# A minibinder against a phenylalanine-bearing helix of a Vibrio GGDEF domain

A phenylalanine on the face of a helix marks this site on a GGDEF domain-containing protein from an unclassified Vibrio. Other nonpolar side chains lie beside it, with acidic residues toward one edge. The structures and binding changes described here are all computational predictions, and none has been checked by measurement.

Target sequence: ELTGCYSRFKGNQLIEQQIQRAQPFTLLYIDLDGFKAVNDEFGHDAGDKVLQITAQRILHLLDDGQFATRIGGDEVILCLPNIEDTKELEQFQSFLQHACRAPMFIHFQNVHIGLSVGLARFPHEGSCSDSLIQHADQMMYLTKRSRT

Starting binder, 66 residues: SLQEALEAVARRVAKERGFSPPKQMILFENELAALLARIDPETGRRVYRPVTVYPDENGEIRVRDN

Co-folded model of the target and the binder:
């Protein structure tokens, strides 16, 4: 509710409905880079503001039929129906990451966060909600580990 | 204002390129990033085209892709 994203339970229901329609879609598993550092340095009130602002930026990028689910403190899943082309997904992801890196003015400081993103395409990378989420999470984690 | 001018150009470019008016626009340091989106009528697939709208060194508003 703070973020305006669906709950994990409702988001899973909606993803399963997409699967039942047998229409392709893509999940993006998103983790906020630097979120723990914001909480540690500026306190949990600042972290809550970062989450709220980041969620609003994400939600404003979504079109009709697309939705977002918050599944953890700093983890969000996007469901993008009717897009599976690698080039189009790269354009969307690049813009999403750029938009979310815009500075936030919190507690008299400019705060920056980044996003780590992993993808899973239905039906190619999973046949149910849990397996798609697990695949996207694994891809997101590999992206994080490849950074230096 | 500069923001209003950049947004107007982004909307004009969207119309010229066959996209709906963008709702995804972010102003950052005098540059406006906009995500143009449409459904390709032949394939039914979503198409994204990010653009940046900015004033050049002479104050002329320009558009660049990506």
């Amino acid at each position: 509710e703070l973020t305006g994203c669906y709950s994990r339970f409702k988001g899973n229901q909606l993803i399963e409905q997409q699967i039942q329609r047998a229409q392709p879609f893509t999940l993006l598993y998103i983790d906020l880079d630097g979120f723990k550092a914001v909480n540690d340095e500026f306190g949990h009130d600042a972290g809550d503001k970062v989450l709220q602002i980041t969620a609003q930026r994400i939600l404003h990028l979504l079109d009709d039929g697309q939705f977002a689910t918050r599944i953890g403190g700093d983890e969000v899943i996007l469901c993008l129906p009717n897009i599976e082309d690698t080039k189009e997904l790269e354009q969307f992801q690049s813009f999403l990451q750029h938009a979310c890196r815009a500075p936030m003015f919190i507690h008299f400081q400019n705060v920056h966060i980044g996003l780590s993103v992993g993808l899973a395409r239905f039906p190619h990378e999973g046949s149910c909600s849990d397996s798609l989420i697990q695949h996207a999470d694994q891809m997101m984690y590999l992206t994080k580990r490849s950074r230096t | 204002s500069l923001q209003e001018a950049l947004e107007a150009v982004a909307r004009r470019v969207a119309k010229e390129r066959g996209f709906s008016p963008p709702k995804q626009m972010i102003l950052f340091e005098n540059e406006l990033a906009a995500l143009l989106a449409r459904i390709d009528p032949e394939t039914g697939r979503r198409v994204y085209r990010p653009v940046t709208v900015y004033p050049d060194e002479n104050g002329e508003i320009r558009v660049r892709d990506n």

That phenylalanine is the target's Phe95. The binder meets the site with three strands and a loop. Its Ala33 and Leu35 rest against Phe95, its Tyr48 lies against the target's Ile83 and Phe92, and its Arg45, Arg46 and Arg49 pair with the target's Glu84, Asp63 and Glu88, respectively. Each mutant is made from the best design so far, and replacements always refer to the binder.

## The third strand and the target's Gln91

Relative to the starting design, Ala33→Leu/Arg45→Asn/Tyr48→Phe/Pro50→Ser is predicted to bind far worse. The mutant has no reliably modelled position on the target, so its new contacts are unknown. It gives up the charge that pairs with the target's Glu84 and the hydroxyl that bonds to the target's Gln66, but no single replacement can be blamed.

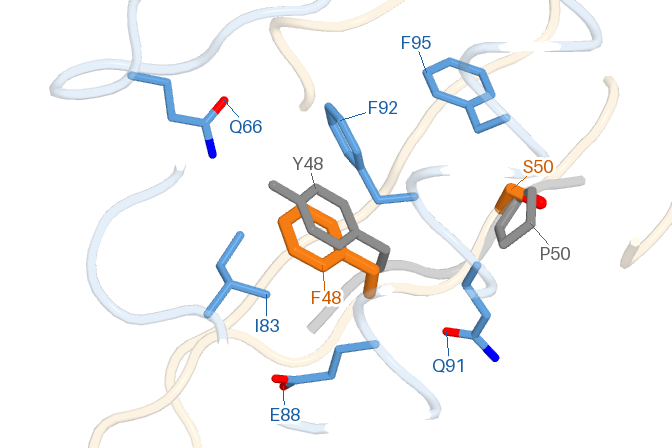
Tyr48→Phe and Pro50→Ser near the target's Gln66, Ile83, Gln91 and Phe92, with old side chains in gray, new ones in orange and target residues in blue. Throughout, dashed lines are the polar contacts of just the one model drawn; the description keeps to bonds found in a majority of the models.

Pro50→Tyr, modelled against the target, shows a large gain in affinity. Proline touches only the target's Gln91, whereas tyrosine makes a backbone hydrogen bond to that residue and lies across Ser94, Phe95 and His98. The binder's terminal Asn66 also gains a backbone hydrogen bond to Gln91. The likely explanation is that a broad ring covers more of the helix face, while removing proline frees a backbone NH. This mutant becomes the best design so far.

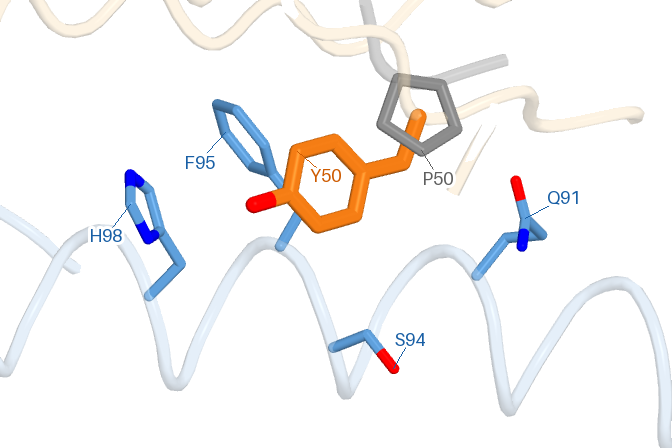
Pro50→Tyr with the target's Gln91, Ser94, Phe95 and His98.

## The second strand and the target's Phe95

Lys23→Glu/Ala33→Pro/Ala34→Val/Arg49→Ser is predicted to make the interaction much weaker than in the best design so far. Pro33 still meets the target's Phe95 and adds His98, and position 34 only grazes Phe95 either way. However, Ser49 cannot keep the salt bridge to the target's Glu88, and Glu23 brings a negative charge to a loop near the target's Asp63. Poorer charge matching may contribute, as may a proline within a strand.

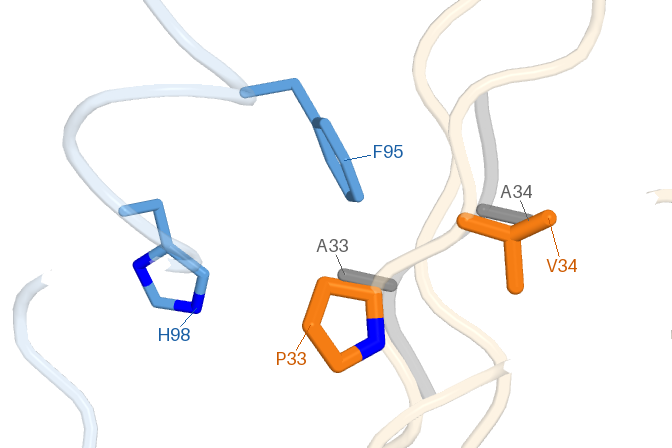
Ala33→Pro and Ala34→Val with the target's Phe95 and His98.

Against the best design so far, Ala33→Lys is expected to lose on binding. Alanine's methyl group sits against the target's Phe95, while lysine reaches to His98 instead. The binder's Ile26 and Gln24 find new contacts, but its Tyr50 leaves His98, its Phe28 leaves the target's Pro103, and its Asn66 loses the bond to Gln91. This single replacement suggests that a long, charged side chain here unsettles the neighboring fit.

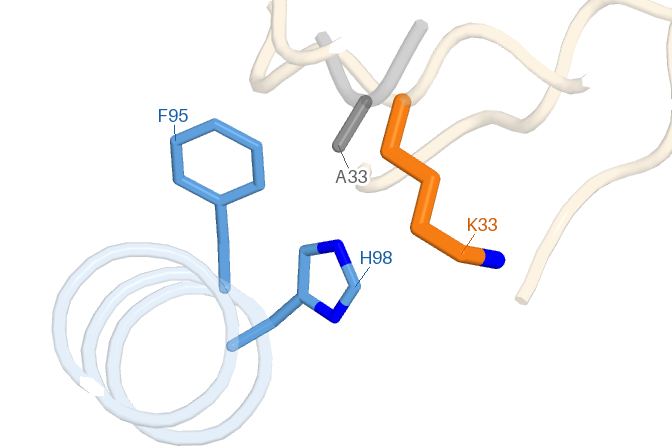
Ala33→Lys with the target's Phe95 and His98.

Lys23→Arg/Ile26→Met/Ala33→Ser/Tyr48→Phe is expected to leave the binder's hold much looser. Several contacts look attractive: Arg23 forms salt bridges with the target's Asp63 and Asp64, and Met26 extends from Ala99 to Arg57 and Leu61. Against these, Ser33 puts a polar group on the target's Phe95, and Phe48 keeps the ring contacts but loses the hydrogen bond to the target's Gln66. Either may be costly, though the contacts do not explain so large a drop. The design with Pro50→Tyr alone remains the best so far.

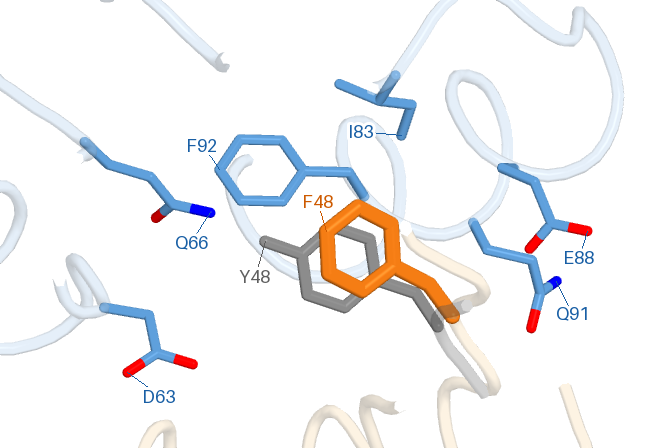
Tyr48→Phe among the target's Gln66, Ile83, Glu88 and Phe92.

## The margins of the site

For Lys23→Met/Gln24→Ile/Gly44→His/Arg49→Asn, the predicted effect on binding is strongly unfavorable. No dependable complex emerges. Beforehand, the binder's Gln24 rests on the target's Leu61, and its Lys23 and Gly44 make only glancing contact. The mutant removes positive charge facing acidic residues, including the partner of the target's Glu88, which is a plausible but unisolated cause.

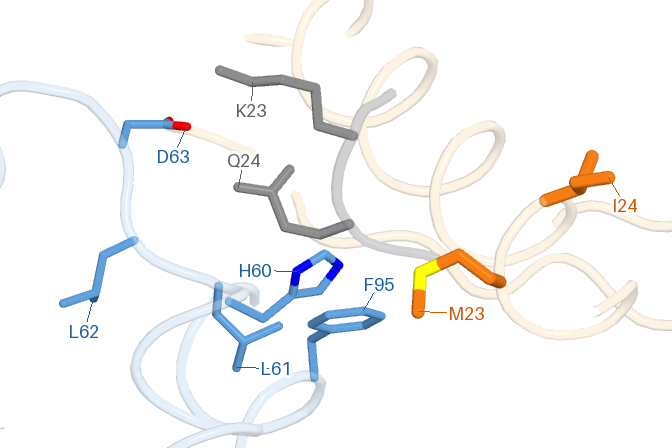
Lys23→Met and Gln24→Ile, laid onto the earlier design's pose, near the target's His60, Leu61 and Asp63.

Relative to the best design so far, Phe28→Met/Arg45→Tyr/Tyr50→Ala/Asn66→Ile is predicted to bind worse. Ala50 keeps the backbone bond to the target's Gln91 and still touches Phe95, but no longer covers Ser94 or His98. Ile66 trades its bond to Gln91 for contact with His98, and Met28 shifts from the target's Pro103 to His98 and Ala102. Tyr45 hydrogen-bonds to the target's Glu84 in place of a salt bridge, and the binder's Arg49 loses Glu88. The result fits a role for the Tyr50 ring without establishing one.

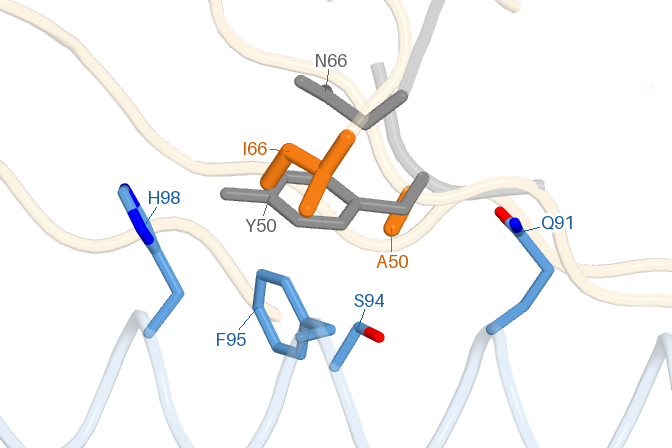
Tyr50→Ala and Asn66→Ile with the target's Gln91, Ser94, Phe95 and His98.

Gln24→Glu/Gly44→Ser/Val47→His/Tyr48→Trp shows a large computed loss in affinity. Its placement on the target is too uncertain to read contacts from. Tryptophan may be too bulky for the space that tyrosine fills against the target's Ile83 and Phe92, and it has no hydroxyl to offer Gln66. The other replacements could matter too, since histidine enlarges a side chain beside the target's Glu88. The best design so far is unchanged.

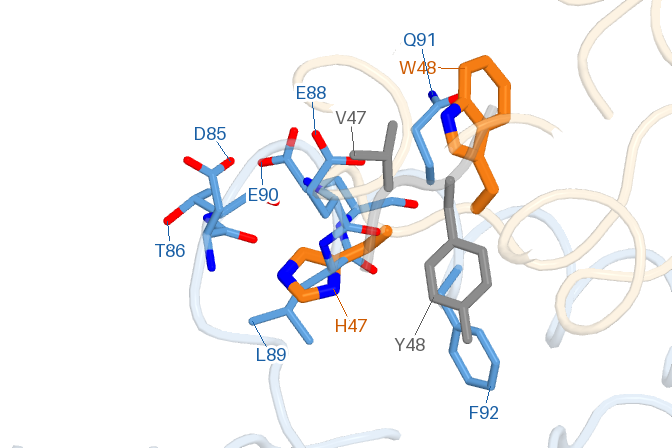
Tyr48→Trp and Val47→His, laid onto the earlier design's pose, near the target's Glu88, Gln91 and Phe92.

## The binder's strands and helix

Val53→Ile is predicted to make the interaction neither appreciably stronger nor weaker. This position on the third strand has no lasting contact with the target in either form, so the added carbon has nothing to engage. Valine is kept.

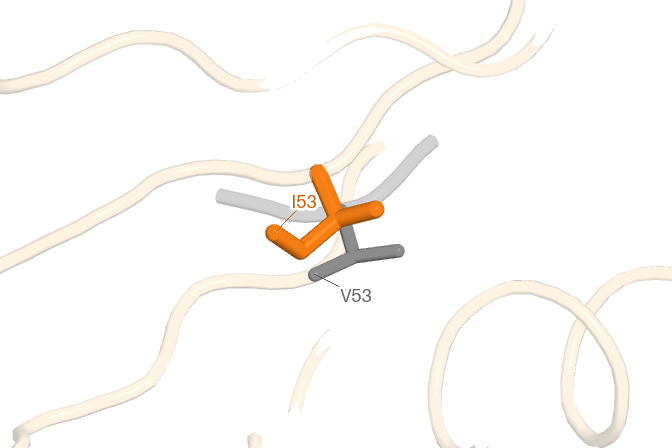
Val53→Ile, with no target residue close enough to be drawn.

Against the best design so far, Ala5→Glu roughly ties on predicted binding. Both side chains, in the binder's helix, stay clear of the target, and the new charge is presumably too remote to matter. Alanine stays.

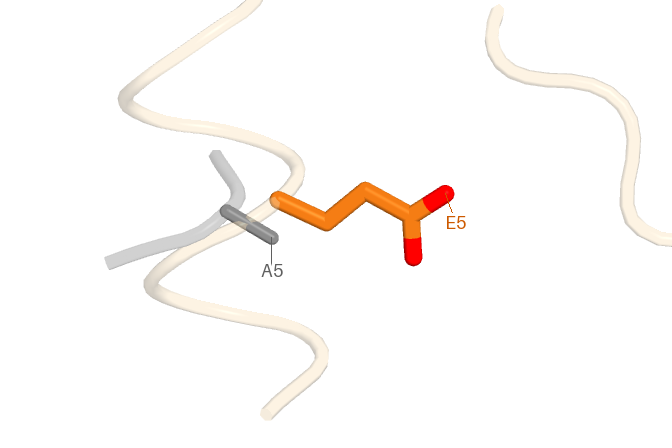
Ala5→Glu, with no target residue near enough to show.

Leu35→Arg leaves the predicted hold on the target far looser. Leucine, on the second strand, sits against the target's Phe92 and Phe95. Arginine still touches both and adds hydrogen bonds to the target's Gln66 and the backbone of Leu61. But the binder's Arg45 loses its salt bridge to Glu84, and its Arg46 loses both a backbone pairing with Asn82 and contact with Ile83. A long, charged group in this nonpolar patch seems to dislodge the third strand's edge, at a cost the new bonds do not repay. Leucine is retained.

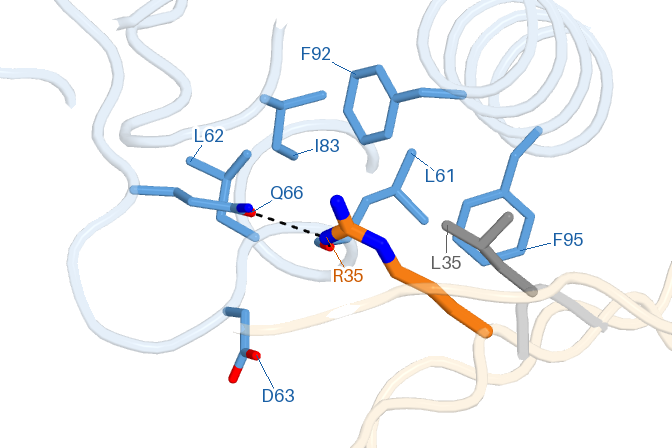
Leu35→Arg among the target's Leu61, Gln66, Phe92 and Phe95.

For Leu6→Gln, the computed effect on binding is about neutral. Neither residue at this helix position engages the target, which probably explains the indifference. The replacement is not carried forward.

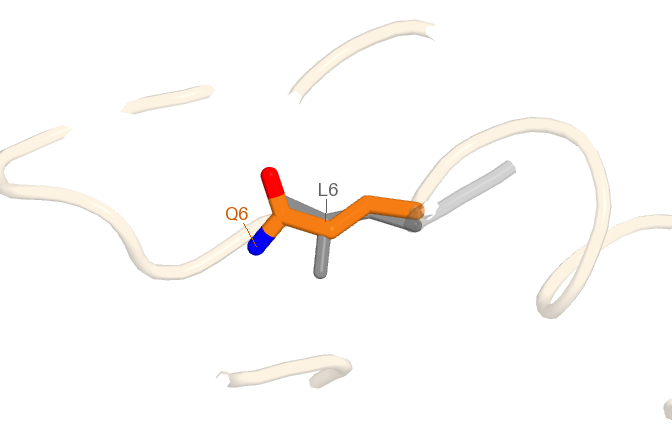
Leu6→Gln, with no target residue within drawing range.

## The loop by the target's Leu61 and the flanking strands

Relative to the best design so far, Lys15→Glu/Gln24→Leu/Leu27→Gln/Asn30→Gly is predicted to bind better. Only position 24 among these touches the target: glutamine rests on Leu61, whereas leucine lies against Arg57 and Phe95. The binder's Leu35 now reaches Leu61, and its Phe28 adds the target's His98 and Ala102. Leucine may extend the nonpolar cover around Phe95, but the other replacements could help by adjusting the binder's shape. All four enter the best design so far.

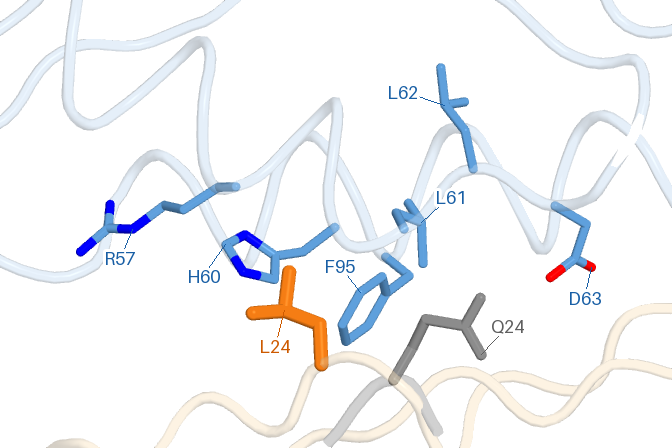
Gln24→Leu with the target's Arg57, Leu61 and Phe95.

Phe28→Ser/Leu35→Val/Arg46→Glu/Val47→Ala, modelled against the target, shows a large loss in affinity. It settles into no trustworthy arrangement. Serine removes the ring that spans the target's His98 to Pro103, valine shortens the reach toward Phe92 and Phe95, and glutamate puts a like charge where arginine pairs with Asp63. Any of these could be damaging.

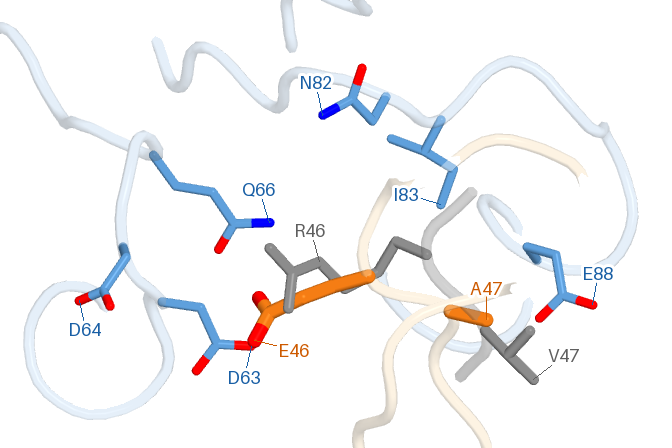
Arg46→Glu and Val47→Ala, laid onto the earlier design's pose, near the target's Asp63, Asn82, Ile83 and Glu88.

Compared with the best design so far, Leu24→Gln/Ala33→Glu/Arg45→His/Arg49→Lys is expected to make the interaction much weaker. Gln24 and Glu33 gain hydrogen bonds, to the backbone of the target's Arg57 and to His98 respectively, but both leave Phe95. His45 loses the salt bridge to the target's Glu84, and Lys49, though still positive, loses the one to Glu88. The binder's Phe28 also slips off His98 and Ala102. The new polar bonds apparently cannot offset these combined losses.

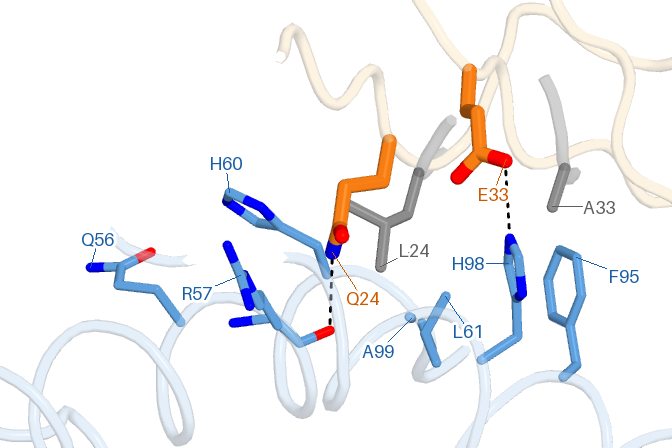
Leu24→Gln and Ala33→Glu with the target's Arg57, Phe95 and His98.

Against the best design so far, Phe28→Lys/Arg45→Val/Tyr48→Trp/Asn66→Ser is predicted to lose on binding by a wide margin. The modelled complex is too doubtful to interpret. The mutant removes the Phe28 ring and the charge facing the target's Glu84, and again enlarges position 48, so the cause cannot be narrowed to one site.

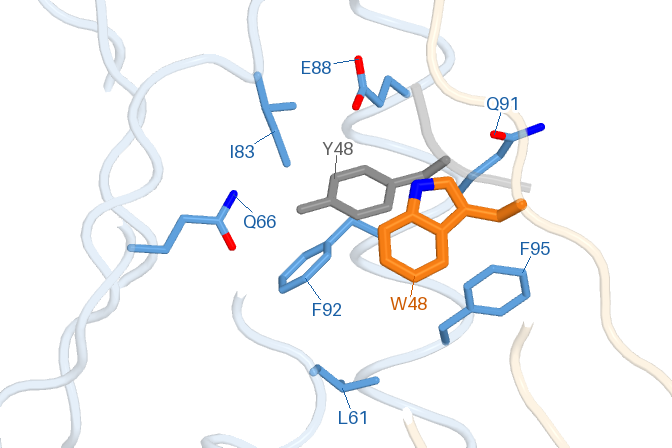
Tyr48→Trp among the target's Gln66, Ile83, Glu88 and Phe92.

## The interface as a whole

The best design overall carries Lys15→Glu/Gln24→Leu/Leu27→Gln/Asn30→Gly/Pro50→Tyr. It is predicted to bind far better than the start, with a confidently modelled interface.

Final sequence: SLQEALEAVARRVAEERGFSPPKLMIQFEGELAALLARIDPETGRRVYRYVTVYPDENGEIRVRDN

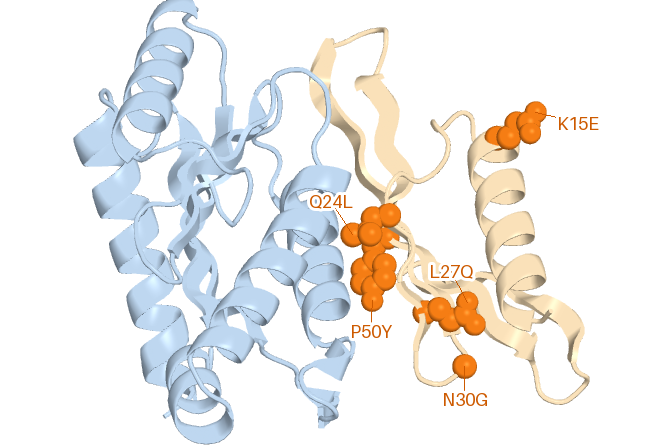
The final complex, with the target in pale blue, the binder in pale orange and side chains that differ from the start as orange spheres.

The predictions favor nonpolar and aromatic cover around the target's Phe95. Single replacements give the clearest evidence: tyrosine over proline at binder position 50, alanine over lysine at 33, and leucine over arginine at 35. Binder positions 5, 6 and 53 tolerate the changes tried but offer no predicted gain.

Evidence from combined replacements is less certain. It favors leucine at binder position 24, phenylalanine at 28 against the target's His98 to Pro103, and tyrosine at 48, whose ring meets Ile83 and Phe92 while its hydroxyl bonds to Gln66. It also favors arginines at binder positions 45, 46 and 49, facing the target's Glu84, Asp63 and Glu88.

The predictions argue against putting charge into the patch around Phe95, stripping positive charge from the strand that faces the acidic edge, and accepting new hydrogen bonds at the expense of the existing fit.